Client: How does a minibinder grip a surface where aromatic and aliphatic side chains lie beside acidic loops? That is the problem posed by this PepSY domain-containing protein from Nitratireductor.

Target: MLRKAFSTSHLALLAMALPAIAQSTDPAWLDQVAQEIAAAEQCEVGYFIKVREYELGGRRVYEARVQCVDGRQFDASRAEPDPTFSFAACEVRVC

Starting binder: SPAFGGAGYREIMRRLMEMLQRNPAALRSGSVRRFALEFLEFLRRNDENAYIMFRWNLRRAEAKA

Consultant: It has to cover the greasy groups without stranding the charges. Every structure and effect here is computed, by modelling and comparing interfaces, rather than measured. Each mutant is judged against its parent, the best binder so far.

Client: Suppose someone swaps in L37D+M53I. Binder Leu37 has no stable contact, while Met53 rests on target Phe48, Ile49, Lys50 and Val51. Is that an upgrade?

Consultant: No, a predicted downgrade. Asp37 finds no partner, Ile53 loses target Ile49, and binder Arg60 loses some packing. The branched isoleucine may fit this strand poorly, though either substitution could be responsible.

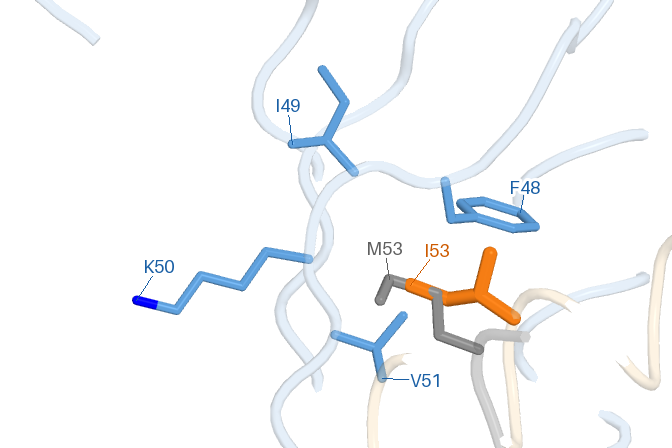
M53I beside target Phe48, Ile49, Lys50 and Val51, with the old side chain gray, the new one orange and target residues blue. Dashes in these pictures mark polar contacts in a single prediction; only those that persist from model to model count as bonds in the text.

Client: Binder Trp56 nestles among target Asp26, Leu30, Ala34, Val45 and Phe48, and hydrogen-bonds to Asp31. How does W56R alter the interaction?

Consultant: The predicted interaction is greatly diminished, and no reliable bound arrangement emerges. Despite the nearby acids, arginine probably cannot replace a ring in such a hydrophobic pocket.

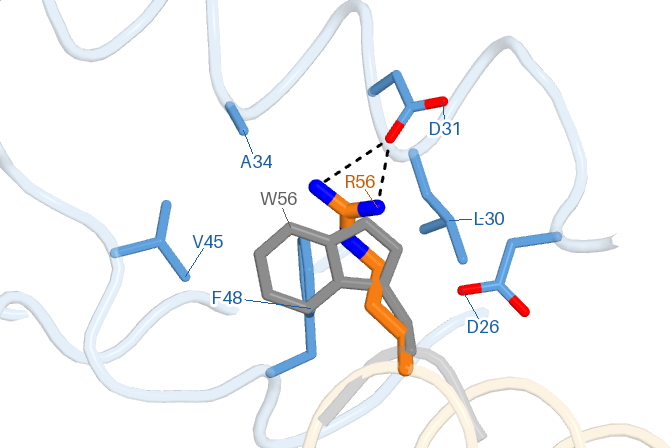
W56R with target Asp26, Leu30, Asp31, Ala34, Val45 and Phe48.

Client: Binder Ala63 makes no lasting contact. Does A63E improve or worsen predicted binding?

Consultant: Neither; the prediction looks neutral. Glu63 also stays off the target, which may explain it, although binder Arg59 and Arg60 lose some packing. The parent stays.

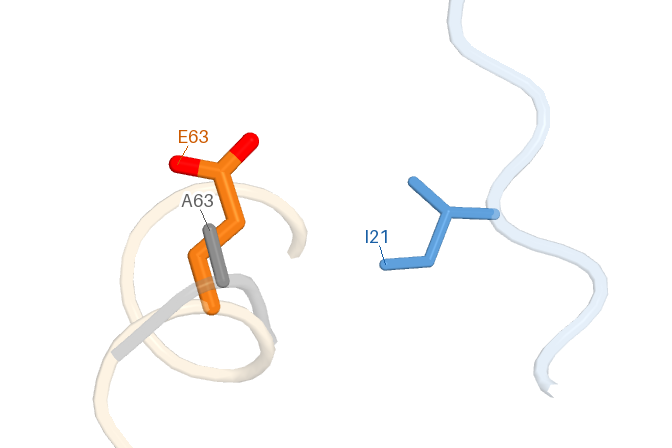
A63E with target Ile21.

Client: W56F shrinks the binder's ring that rests against target Leu30 and Phe48. Is this mutant expected to bind less well than the parent?

Consultant: Yes, weaker binding is predicted. Phe56 keeps those neighbours but loses target Ala34, Val45 and the hydrogen bond to Asp31, while binder Arg60 loses its salt bridge to target Glu44. A rigid phenyl ring apparently fits less well than the indole.

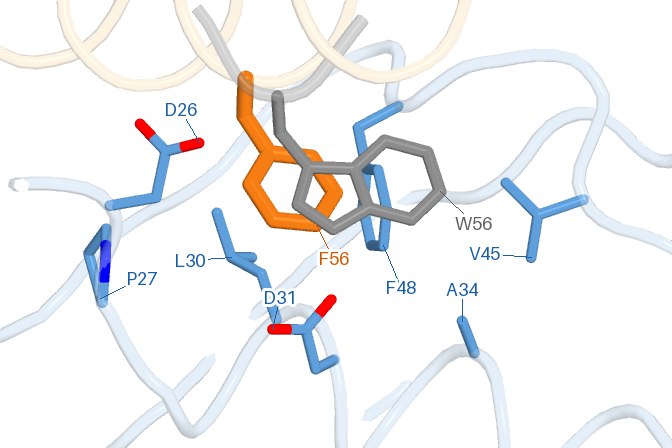
W56F with target Leu30, Asp31, Ala34, Val45 and Phe48.

Client: Binder Asn49 grazes target Val51 and Arg52, and binder Glu62 has no regular partner. Is N49L+E62A an upgrade or a downgrade?

Consultant: A predicted upgrade, and it becomes the parent. Leu49 brushes the same target residues plus Glu53, and Ala62 stays unengaged, so the contacts explain little. Removing a negative charge might help against an acidic site.

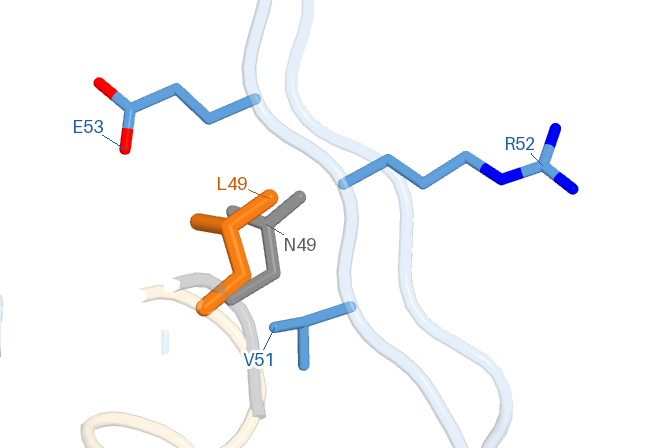
N49L with target Val51, Arg52 and Glu53.

Client: Binder Met53 lies along target residues 48 to 51, while binder Asn57 touches target Tyr47 and hydrogen-bonds to the Phe48 backbone. What's the effect of M53L+N57V?

Consultant: Negative, and strongly so in the prediction. The binder sits differently, with neither new residue holding the target. Losing both holds on the strand may be the cause.

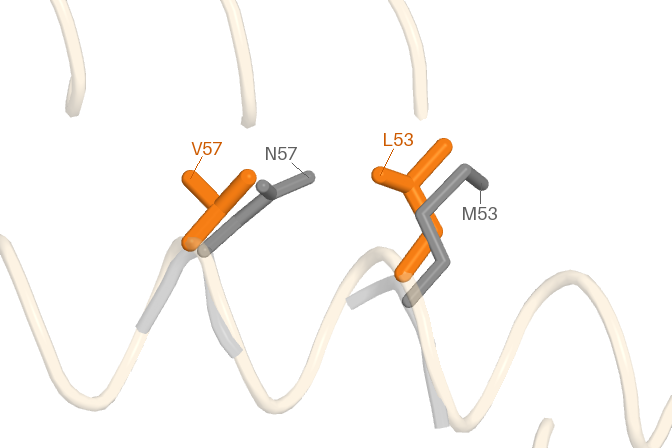
M53L+N57V, with the old binder laid onto the new pose and no target residue near enough to draw.

Client: Binder Glu18 leans on target Tyr47. In this parent, Arg55 touches target Ser24, hydrogen-bonds to the Ser24 and Thr25 backbones, and pairs with Asp26. Would swapping in E18Q+R55Y be an upgrade?

Consultant: No, a modelled downgrade. Gln18 still meets target Tyr47, but Tyr55 trades the polar network for contact with target Pro27. That trade is the likelier cause, though it is not isolated.

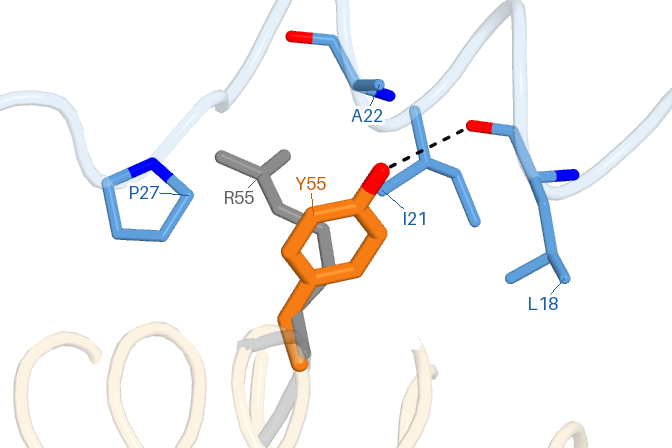
R55Y with target Leu18, Ile21, Ala22 and Pro27, the old binder laid onto the new pose.

Client: How does R55F alone, replacing that same arginine at the target's Asp26 loop, alter the interaction?

Consultant: The computed interaction is diminished. Phe55 only skims target Thr25, and the salt bridge and hydrogen bonds vanish. An aromatic ring seems a poor match for this polar loop.

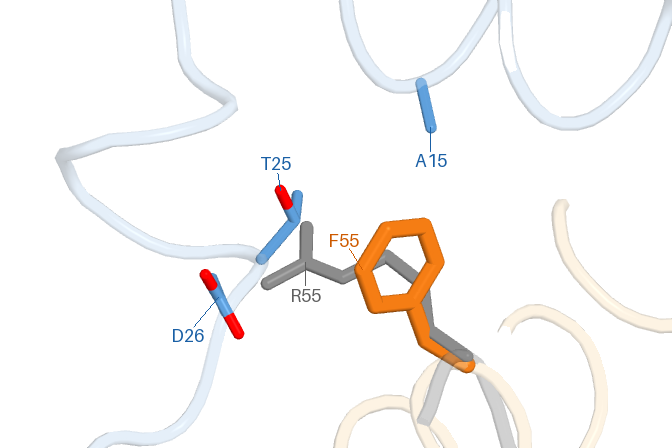
R55F with target Ala15, Thr25 and Asp26, the old binder laid onto the new pose.

Client: Binder Met53 and Asn57 still line the target strand from Tyr47 to Val51. Can you tell me whether M53A+N57I improves or worsens modelled binding?

Consultant: It improves predicted binding, and both substitutions carry forward. Ala53 touches only target Val51, and Ile57 keeps target Tyr47 without the backbone hydrogen bond. The binder shifts, settling its Leu49 onto target Val51. A small residue at 53 may let the helix seat better, but neither substitution can take sole credit.

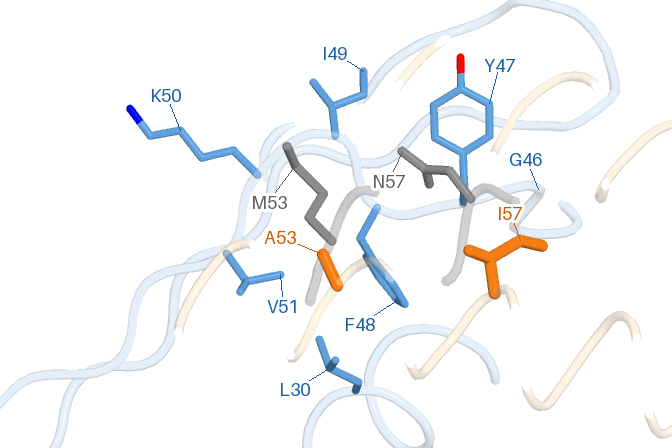
M53A+N57I with target Leu30 and the strand from Gly46 to Val51.

Client: Binder Arg10 has no steady partner. Its Glu18 touches target Tyr47, its Gln21 covers target Gly46, Tyr47 and Val69, and its Arg55 now just hydrogen-bonds to the target's Thr25 backbone. Is R10Y+E18W+Q21L+R55H expected to bind less well?

Consultant: Yes, far weaker binding is predicted. The binder adopts another placement, where none of the four engages the target. Disrupted packing around target Tyr47 is plausible, but the effects cannot be separated.

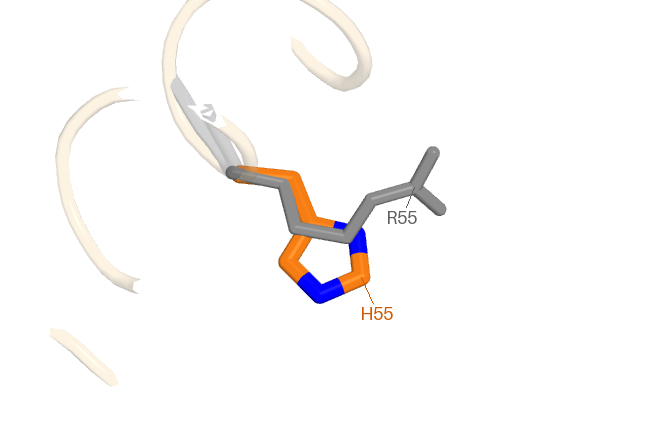
R55H, with the old binder laid onto the new pose and no target residue near enough to draw.

Client: Binder Ile52, Ala53, Arg55 and Leu58 meet target Pro27, Val51, Thr25 and Ile21, respectively. Is I52V+A53G+R55Q+L58R an upgrade or a downgrade?

Consultant: A large predicted downgrade, with no trustworthy pose to inspect. Trimming two nonpolar contacts and charging another probably costs packing, and glycine may loosen the helix.

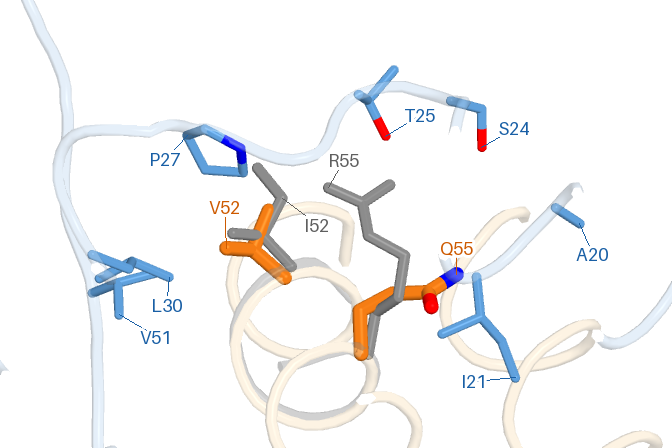
I52V+R55Q laid onto the earlier design's pose, with target Ile21, Thr25, Pro27 and Val51.

Client: Binder Gln21 sits against target Gly46, Tyr47 and Val69. What's the effect of Q21E?

Consultant: Negative, by a large predicted margin, and the binder finds no convincing placement. Glutamate is nearly the same shape as glutamine, so charge is the likely problem: a carboxylate is costly to bury against uncharged residues.

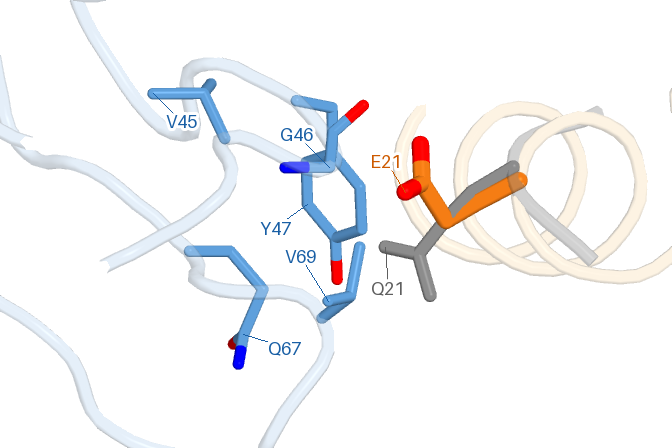
Q21E laid onto the earlier design's pose, with target Gly46, Tyr47, Gln67 and Val69.

Client: Suppose someone swaps in R55M, where the parent's arginine holds only the target's Thr25 backbone. Would that be an upgrade?

Consultant: Yes, a predicted upgrade, and the new parent. Met55 has no persistent contact, so the contacts don't explain the gain. Arginine already lacks its salt bridge in this background, so there may be less to lose than with the aromatic substitutions.

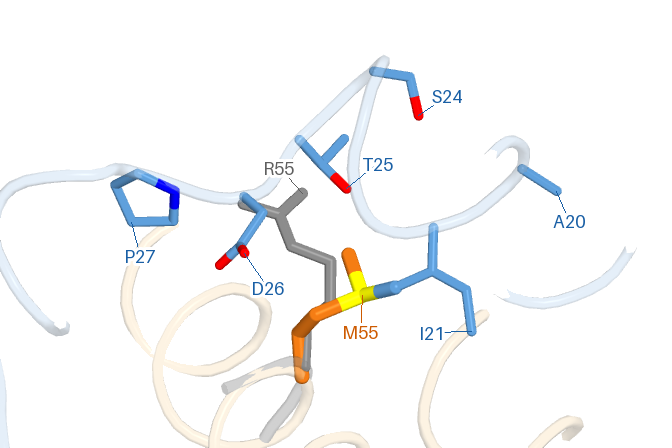
R55M with target Ser24, Thr25, Asp26 and Pro27.

Client: Binder Gln21 covers target Gly46, Tyr47 and Val69. Its Leu49 meets target Val51 and Arg52, its Met55 is free, and its Ile57 touches target Tyr47. How does Q21V+L49N+M55R+I57N alter the interaction?

Consultant: The modelled interaction is enhanced, making this the parent. Val21 touches target Gly46, and the other substitutions restore starting residues. Asn49 meets target Val51, Arg55 regains target Ser24 and the Asp26 salt bridge, and Asn57 again bonds to the target's Phe48 backbone. The binder shifts, bringing its Arg33 and Leu37 onto target Leu18. Smaller residues at 21 and 53 may help the polar groups seat well, though no single change is isolated.

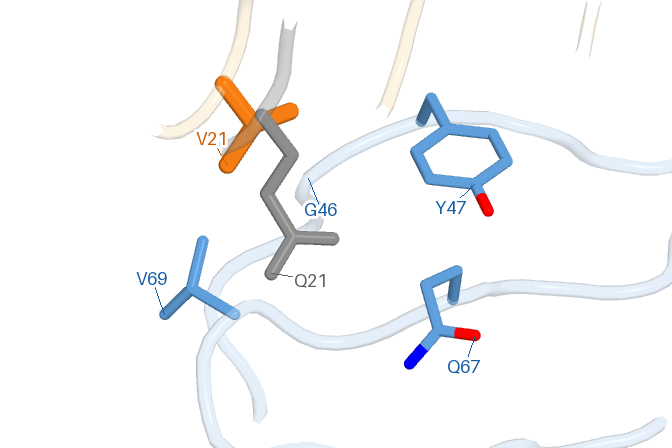
Q21V with target Gly46, Tyr47, Gln67 and Val69.

Client: Binder Leu37 now touches target Leu18, and binder Trp56 fills its pocket, bonded to target Asp31. Does L37Q+W56M improve or worsen computed binding?

Consultant: Neither; predicted binding is similar, and the parent stays. Gln37 leaves the target, and Met56 keeps only target Leu30 and Phe48. The pose shifts, however, and binder Arg55, Asn57 and Arg60 find new packing, which may compensate. Flexible methionine perhaps adapts where phenylalanine cannot, though their parents differ.

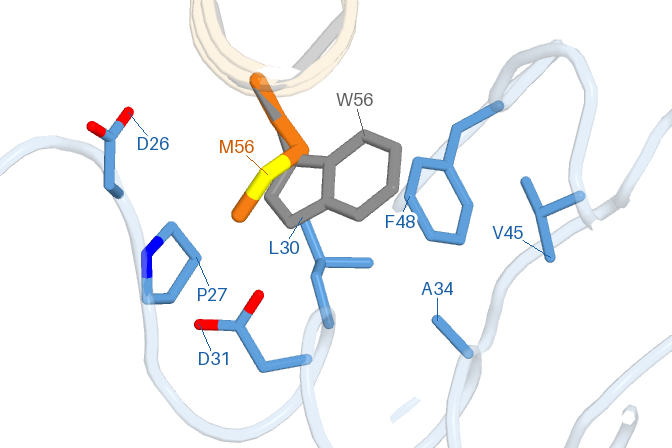
W56M with target Leu30, Asp31, Ala34, Val45 and Phe48.

Client: Binder Asn57 holds target Tyr47 and the Phe48 backbone, and binder Lys64 pairs with target Glu44. Is weaker binding expected from N57F+K64R?

Consultant: No, comparable binding is predicted, and neither substitution is kept. Phe57 retains target Tyr47, but the hydrogen bond and salt bridge go. New contacts may offset this: binder Arg14 reaches target Tyr47 and Ile49, and binder Asn49 bonds to the target's Val51 backbone.

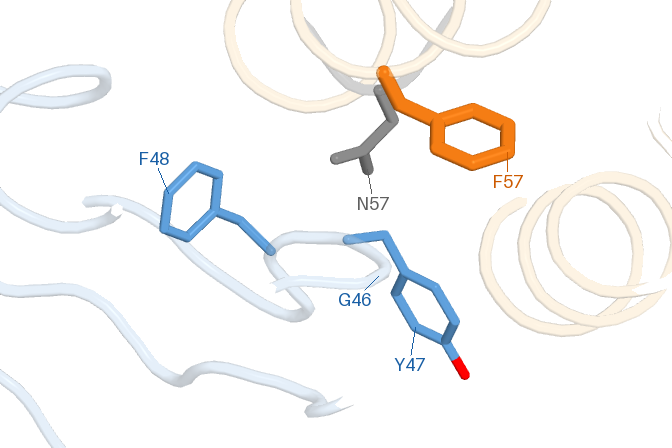
N57F with target Gly46, Tyr47 and Phe48.

Client: Which design comes out best overall?

Consultant: The one produced by Q21V+L49N+M55R+I57N. Its net difference from the start is Q21V+M53A+E62A, and it is predicted to bind far better, with a confidently modelled interface.

Final binder: SPAFGGAGYREIMRRLMEMLVRNPAALRSGSVRRFALEFLEFLRRNDENAYIAFRWNLRRAAAKA

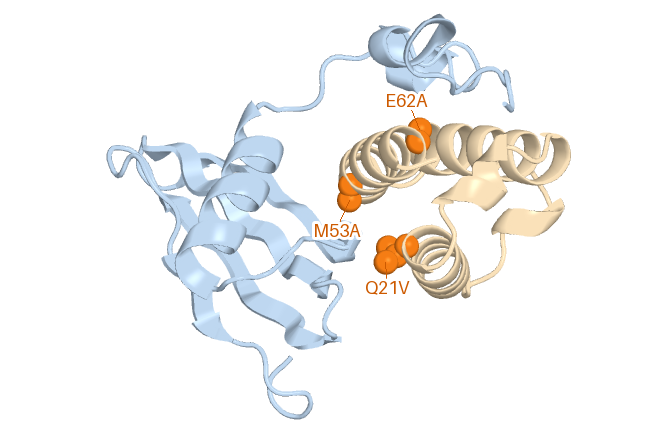
The final complex, with the target pale blue, the binder pale orange and side chains that differ from the start as orange spheres.

Client: So what does this target want from a binder?

Consultant: The predictions favor an interface carried by the binder's fourth helix, with tryptophan at 56 in the pocket by target Leu30 and Phe48. Methionine is tolerated there in one combination. Binder Ile52, Ala53 and Leu58 add nonpolar contacts, and Asn57 bonds to the target's strand, although isoleucine or phenylalanine can serve alongside other changes.

Around that core, they favor positive residues facing the target's acids: binder Arg55 at Asp26, binder Arg59 at Asp26 and Asp31, and binder Lys64 at Glu44. Arginine at 55 seems most useful when it can form its salt bridge. On the first helix, binder Met17 and Glu18 cover target Tyr47, beside an uncharged residue such as valine at 21. The predictions argue against glutamate at binder position 21, aromatic rings at 55, and arginine or phenylalanine at 56.